The target is a DUF559 domain-containing protein from Sphingomonadales.

Target sequence: MTLPEVLLWQLLKSRPTGLKFRKQHPIGDLVADFYCDATKTVIEVDGVVHDLGTQPESDLKRDTVLRARGYRVVRIPAVEVLRDPTAMVEAILAACHSAPPPSALRAATSPGGGGS

Starting nanobody, numbered sequentially along the chain: QVQLVESGGGLVQAGGSLRLSCAVSGRTEYIYATGWFRQAPGKEREFVATISWRDGSTLYADSVKGRFTISRDTAKNMVFLQMNSLKIEDTALYYCAVNLIYLEGLPPSPALYTYWGQGTQVTVSS

Backbone model:
Amino acid sequence: MTLPEVLLWQLLKSRPTGLKFRKQHPIGDLVADFYCDATKTVIEVDGVVHDLGTQPESDLKRDTVLRARGYRVVRIPAVEVLRDPTAMVEAILAACHSAPPPSALRAATSPGGGGS
Amino acid sequence: QVQLVESGGGLVQAGGSLRLSCAVSGRTEYIYATGWFRQAPGKEREFVATISWRDGSTLYADSVKGRFTISRDTAKNMVFLQMNSLKIEDTALYYCAVNLIYLEGLPPSPALYTYWGQGTQVTVSS
């Protein structure tokens, strides 16, 4: 894990607000930096991007794959974790608690939706 | 670092209109949304409106829906709050703030906003 990820984990492992987080969580052929199962939320820590980088398009593709698999994505800048990891944990918790219903609610009019 | 400068506050009669501006500068590549918040004396800071930098979608507090409009000038990194039909209870110090944490949907929570302006005073008189 990178330094920003280590700082976040030290705070997340204590189950803040009762939420359990997992680190380095596999989802298919992707590995999420952190994951909260109760809210189906993936947390990704973004590294420093060069001023002229094209990383936003790569992030959009990854986020689309995760959302298609029913996950919620929260993405935070590594530099802001280094600046104030406690504030970033508060932001992660706010994101987890303010989540809209899962996309299955939007699509789940079928009788079998409750089985998986 | 991101810097935010609000302007356009002032004294206005109830029923009147006012337009707030927020100039956003600095390292803007991580910004997902810009929001307006307000704080009246003795009260906690409350959400007013937010706009996505990605798709232009908006979210409003129930207390301002139909009266306030948030908009963005993408070329100039300016965000505006058009306030119509102002009420005495709209009196507050108005802040703009930026969300650097990506989340699908628009966040009303101040905890998701990382950098804040100094605020501009709006005073609505009877």

Nothing here is measured in a lab: the structures and binding effects are all computational predictions.

## Round 1: Y102G + L103W

In the binder's CDR3 loop, Tyr102 hydrogen-bonds to target Arg67, rests against Arg75 and shares a backbone hydrogen bond with it. Its neighbor Leu103 touches target Ala95. Y102G + L103W is predicted to be unfavorable for binding, so the starting design remains the reference, our best so far.

The pose shifts, Trp103 meets target Val74 and Ser98, and Gly102 keeps only the backbone bond. Either glycine's lost packing or tryptophan's bulk could be responsible.

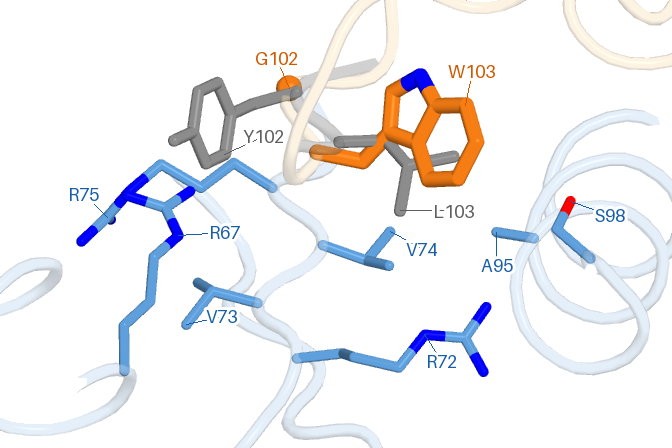
Y102G + L103W near target Arg67, Val74, Arg75, Ala95 and Ser98, with old side chains gray, new ones orange and target residues blue. The close-ups each come from a single predicted structure, whose polar contacts are dashed; a bond that most other predictions lack is treated as absent in the text.

## Round 2: L112Y + Y115K

Binder Leu112 lies against Ala91, Ala94 and Ala95 on a target helix, while Tyr115 hydrogen-bonds to target Glu80. For L112Y + Y115K, the computed result is a large loss of binding relative to the reference.

No reliable pose emerges. Tyrosine may be too big for the alanine patch, and lysine may be a poor substitute for the ring at 115.

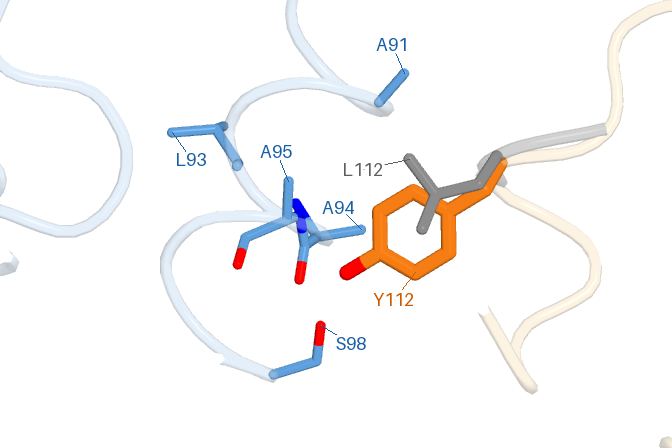
L112Y, overlaid on the reference pose, near target Ala91, Ala94 and Ala95.

## Round 3: L100V + Y102Q

Binder Leu100 touches target Glu80, and Tyr102 engages target Arg67 and Arg75. When L100V + Y102Q is introduced, predicted binding improves, and the variant becomes the reference.

Val100 still meets Glu80, while Gln102 keeps both Arg75 contacts but gives up the bond to Arg67. The binder resettles: its Tyr30 reaches target Val79, its Thr114 reaches Met88, and its Leu103 trades Ala95 for Val74. Smaller side chains may allow a better fit, though neither swap can take the credit alone.

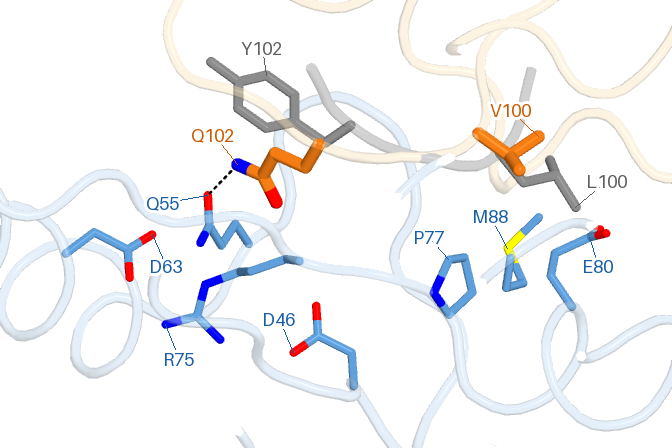
L100V + Y102Q near target Arg75, Pro77, Glu80 and Met88.

## Round 4: Y115N

In the reference, binder Tyr115 lies against target Glu80 and Arg83 and hydrogen-bonds to both. The Y115N variant built from it is modelled as the weaker binder.

The pose moves, and Asn115 finds no lasting contact. Asparagine can form hydrogen bonds too, but it probably lacks the reach and broad surface that tyrosine offers these two helix residues.

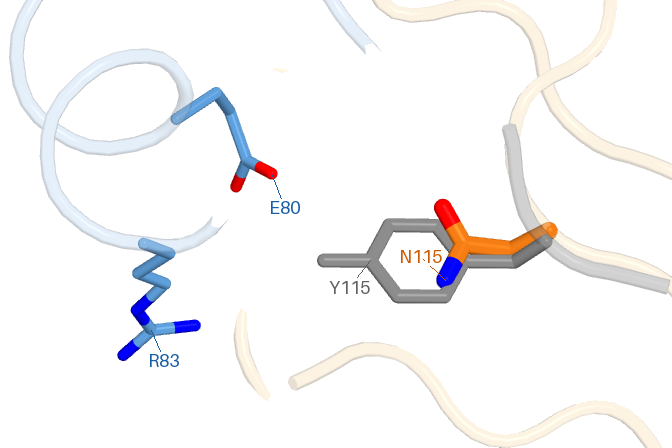
Y115N beside target Glu80 and Arg83.

## Round 5: S109N + L112V

Binder Ser109 has no stable partner, while Leu112 covers target Ala91, Ala94 and Ala95. The bottom line on S109N + L112V is improved predicted binding, and both swaps join the reference.

In an adjusted pose, Asn109 just grazes target Ala94, and Val112 sits against that alanine alone. A compact hydrophobic residue may suit the helix surface, but the contacts do not really explain the gain.

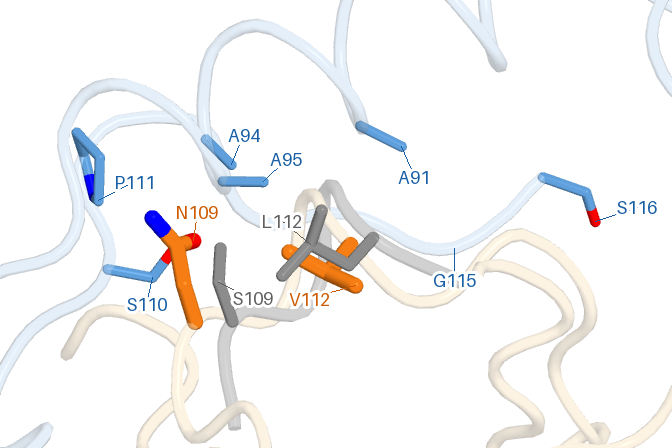
S109N + L112V near target Ala91, Ala94 and Ala95.

## Round 6: Y30L + Q102L

Tyr30, in the binder's CDR1, rests on target Pro77 and Val79, and Gln102 pairs with target Arg75. With Y30L + Q102L, predicted affinity is maintained, and the reference stays.

Leu30 keeps both contacts and adds target Glu80, while Leu102 preserves the packing and backbone bond. That bond uses main-chain atoms, which may explain why the side chain can vary.

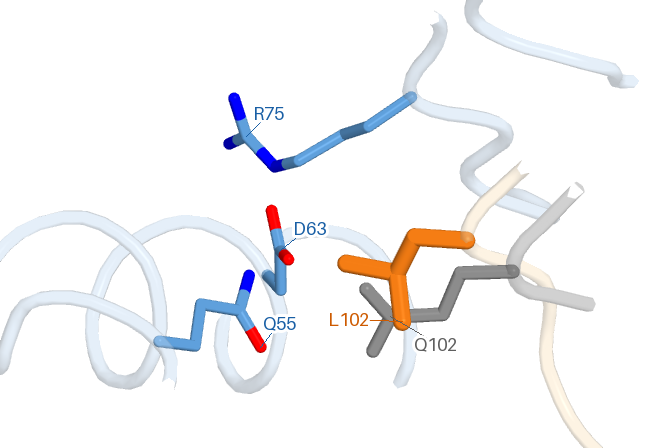
Q102L near target Gln55, Asp63 and Arg75.

## Round 7: Q102R + A111V

Binder Gln102 lies along target Arg75, and Ala111 only brushes target Glu90, Ala91 and Ala94. Q102R + A111V is computed to be unfavorable for binding.

As the pose shifts, Arg102 keeps the backbone bond and gains a salt bridge to target Asp63, but its positive charge sits near target Arg67 and Arg75. Repulsion may outweigh the bridge. Val111 now presses on Glu90 and Ala94 and could also contribute.

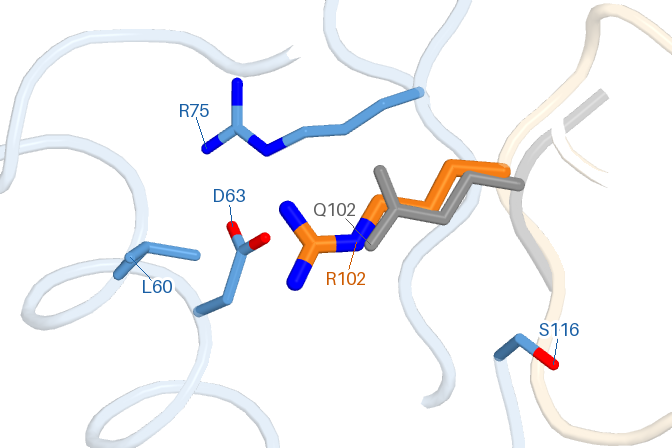
Q102R near target Leu60, Asp63 and Arg75.

## Round 8: N109L + Y115K

Binder Asn109 skims target Ala94, and Tyr115 bonds to target Glu80 and Arg83. For N109L + Y115K, the predicted result is a loss of binding relative to the reference.

Leu109 reaches target Ser98 and binder Leu103 picks up Ala95, but binder Val112 leaves Ala94. Lys115 loses both hydrogen bonds and puts a positive charge near Arg83. That is a likely cost, since removing this tyrosine alone also hurts.

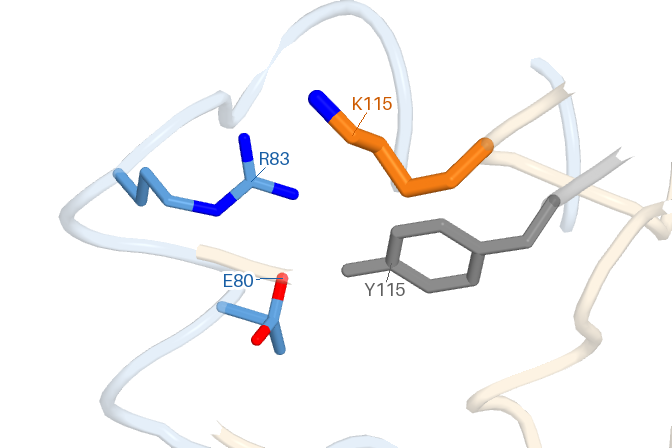
Y115K beside target Glu80 and Arg83.

## Round 9: V112T + T114E

Binder Val112 and Thr114 touch target Ala94 and Met88, respectively. When V112T + T114E is introduced, modelled binding is greatly weakened.

The variant cannot be placed with confidence, so there are no contacts to read. Both swaps add polarity against a nonpolar stretch of helix, where stripping water from a hydroxyl or carboxylate would probably be costly.

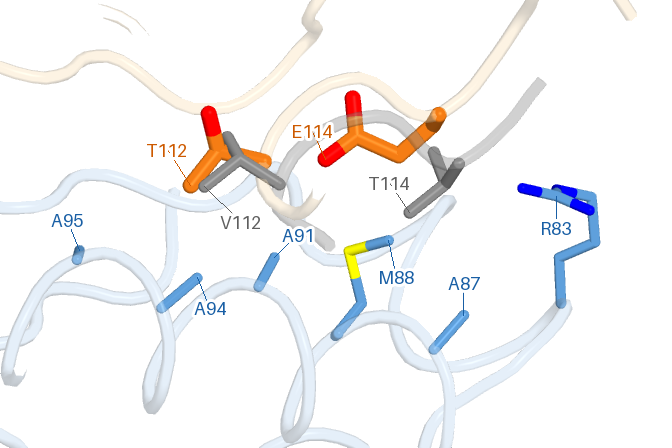
V112T + T114E with target Ala87, Met88, Ala91 and Ala94.

## Round 10: I101L

Binder Ile101 contacts Ile76 on a target strand and Ala91 on a target helix. Built from the reference, the I101L variant is predicted to be the stronger binder, and it takes over as the reference.

The pose adjusts, and Leu101 keeps both contacts while adding target Val74 and Met88. Leucine is the same size as isoleucine but branches farther from the backbone, which seems to fit this hydrophobic patch better.

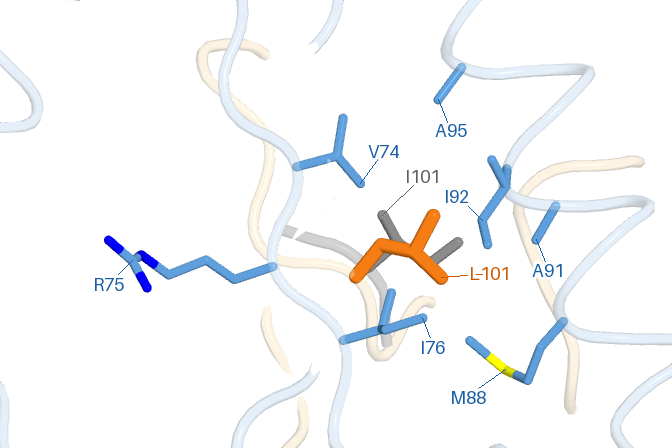
I101L among target Val74, Ile76, Met88 and Ala91.

## Round 11: E29S + L101I

Binder Glu29 makes no persistent contact, while Leu101 touches target Val74, Ile76, Met88 and Ala91. The bottom line on E29S + L101I is poorer predicted binding.

In the shifted pose, Ser29 forms a backbone hydrogen bond with target Gly53, and binder Gln102 bonds to target Gln55. Ile101, however, loses Val74 and Met88. This mirrors the previous round and suggests that the packing matters more than the added bonds.

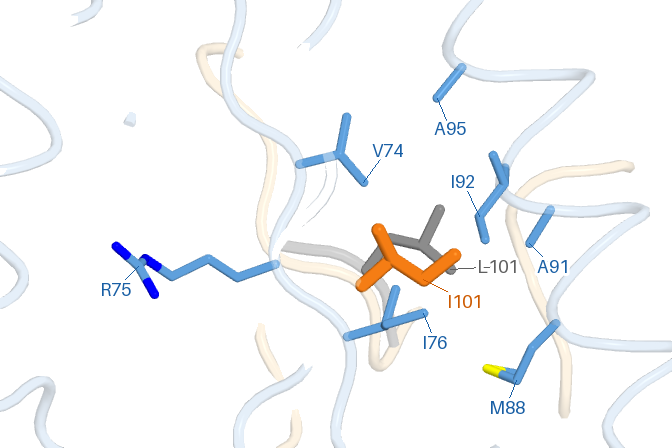
L101I among target Val74, Ile76, Met88 and Ala91.

## Round 12: Y30D + E104D

Binder Tyr30 covers target Pro77 and Val79, and Glu104 leans on target Arg67 and forms a salt bridge with it. With Y30D + E104D, computed affinity holds about level, and the reference stays.

Asp104 keeps the bridge, so charge may matter more than length there. Asp30 retains Pro77, loses Val79 and sits near the like-charged target Glu80, apparently at little net cost.

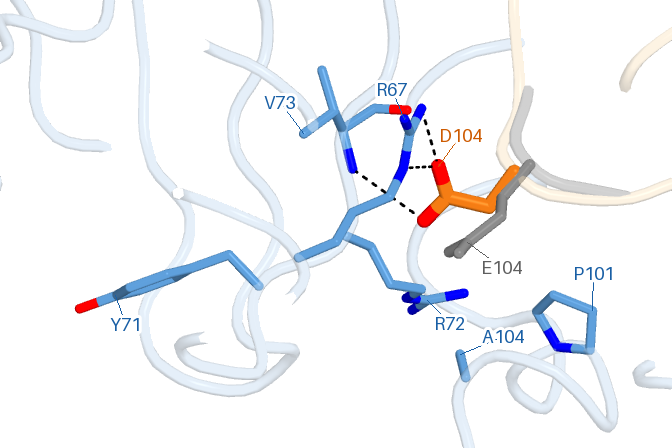
E104D near target Arg67, Tyr71 and Val73.

## Round 13: G105E

Binder Gly105 has no lasting contact with the target. G105E is predicted to be neutral for binding and is not carried forward.

The pose moves, but Glu105 only grazes target Pro100. The position probably lies at the rim of the interface, where a charged side chain can stay in water.

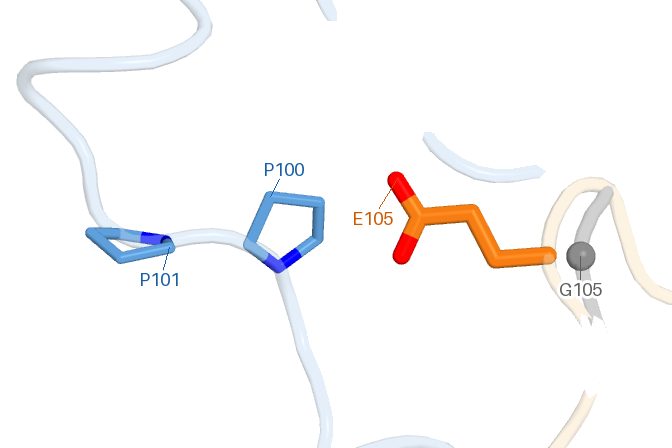
G105E near target Pro100 and Pro101.

## Round 14: Y30L + Q102Y

Binder Tyr30 meets target Pro77 and Val79, and Gln102 pairs with target Arg75. For Y30L + Q102Y, modelled binding is on a par with the reference, which stays in place.

The pose shifts, Leu30 again adds target Glu80, and Tyr102 regains its hydrogen bond to target Arg67. Seeing no net benefit suggests that this bond is dispensable.

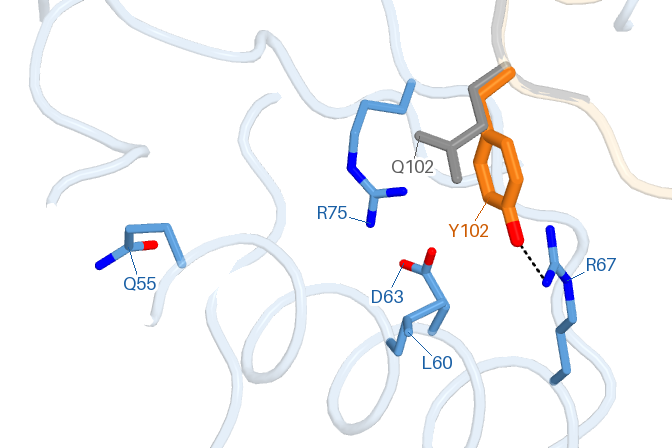
Q102Y near target Asp63, Arg67 and Arg75.

## Round 15: Y30N + Q102E

The same binder positions change: Tyr30, on target Pro77 and Val79, and Gln102, on target Arg75. When Y30N + Q102E is introduced, predicted binding is essentially unchanged, and neither swap is kept.

In a shifted pose, Asn30 touches only Pro77. Glu102 holds both Arg75 contacts despite approaching target Asp46 and Asp63. The target's nearby arginines may offset that repulsion.

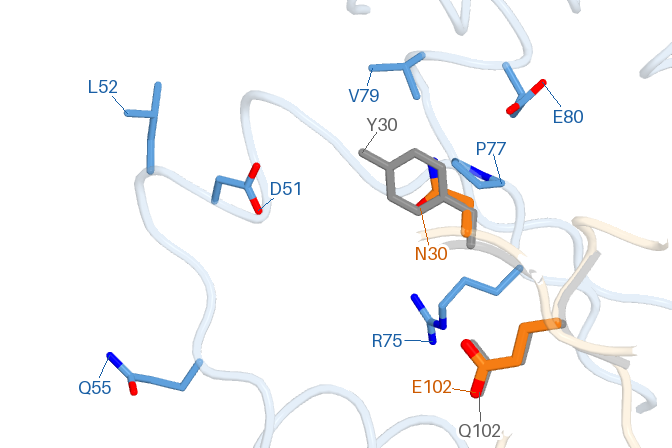
Y30N + Q102E near target Gln55, Arg75, Pro77 and Val79.

## Round 16: E104F + Y115I

Binder Glu104 forms a salt bridge with target Arg67, and Tyr115 bonds to target Glu80 and Arg83. Built from the reference, E104F + Y115I is predicted to be a far weaker binder.

Phe104 abandons Arg67 for target Pro101, and Ile115 merely rests against Arg83. Losing the salt bridge and both hydrogen bonds together probably explains the drop, though the two swaps' shares cannot be separated.

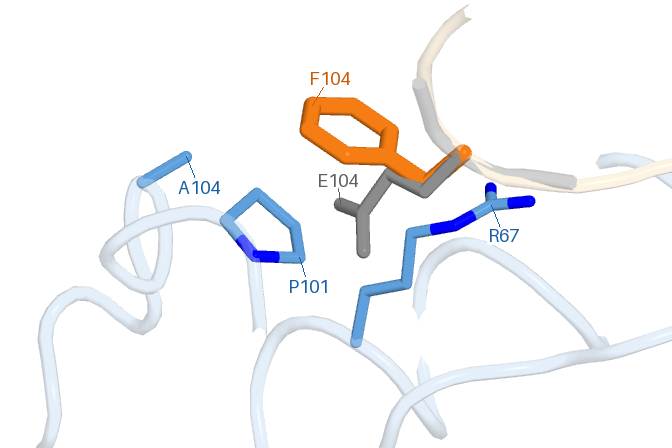
E104F near target Arg67, Pro101 and Ala104.

## What the predictions favor

The best design comes from round 10 and carries L100V + I101L + Y102Q + S109N + L112V. It is predicted to bind far better than the start, with a confidently modelled interface.

Final sequence: QVQLVESGGGLVQAGGSLRLSCAVSGRTEYIYATGWFRQAPGKEREFVATISWRDGSTLYADSVKGRFTISRDTAKNMVFLQMNSLKIEDTALYYCAVNVLQLEGLPPNPAVYTYWGQGTQVTVSS

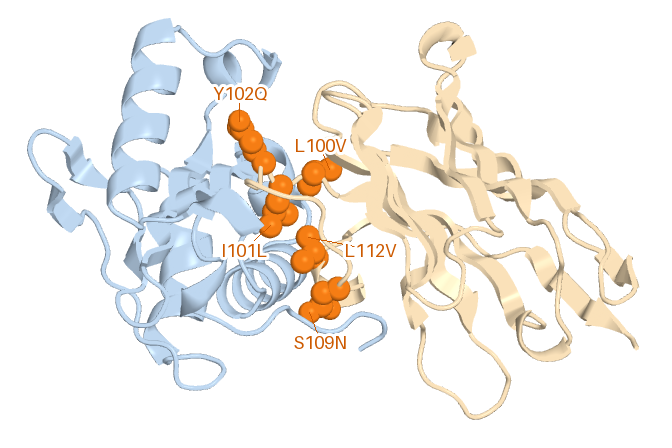
The whole final complex, with the target pale blue, the binder pale orange and side chains that differ from the start as orange spheres.

The predictions favor an interface carried by CDR3. The clearest preferences, each backed by a single swap, are leucine at binder position 101, against target Val74, Ile76, Met88 and Ala91, and tyrosine at 115, hydrogen-bonded to target Glu80 and Arg83.

Paired swaps give softer support for compact valines at binder positions 100 and 112, leucine at 103, threonine at 114, and an acidic residue at 104 facing target Arg67. Position 102 supplies a backbone bond to target Arg75 and accepts varied side chains, though the variants with glycine or arginine fare worse. Binder positions 30 and 105 look tolerant.

The models argue against replacing binder Tyr115, bringing positive charge near the target's arginines, and putting bulk or polarity at 112 or charge at 114, where the binder meets the target's alanine-rich helix.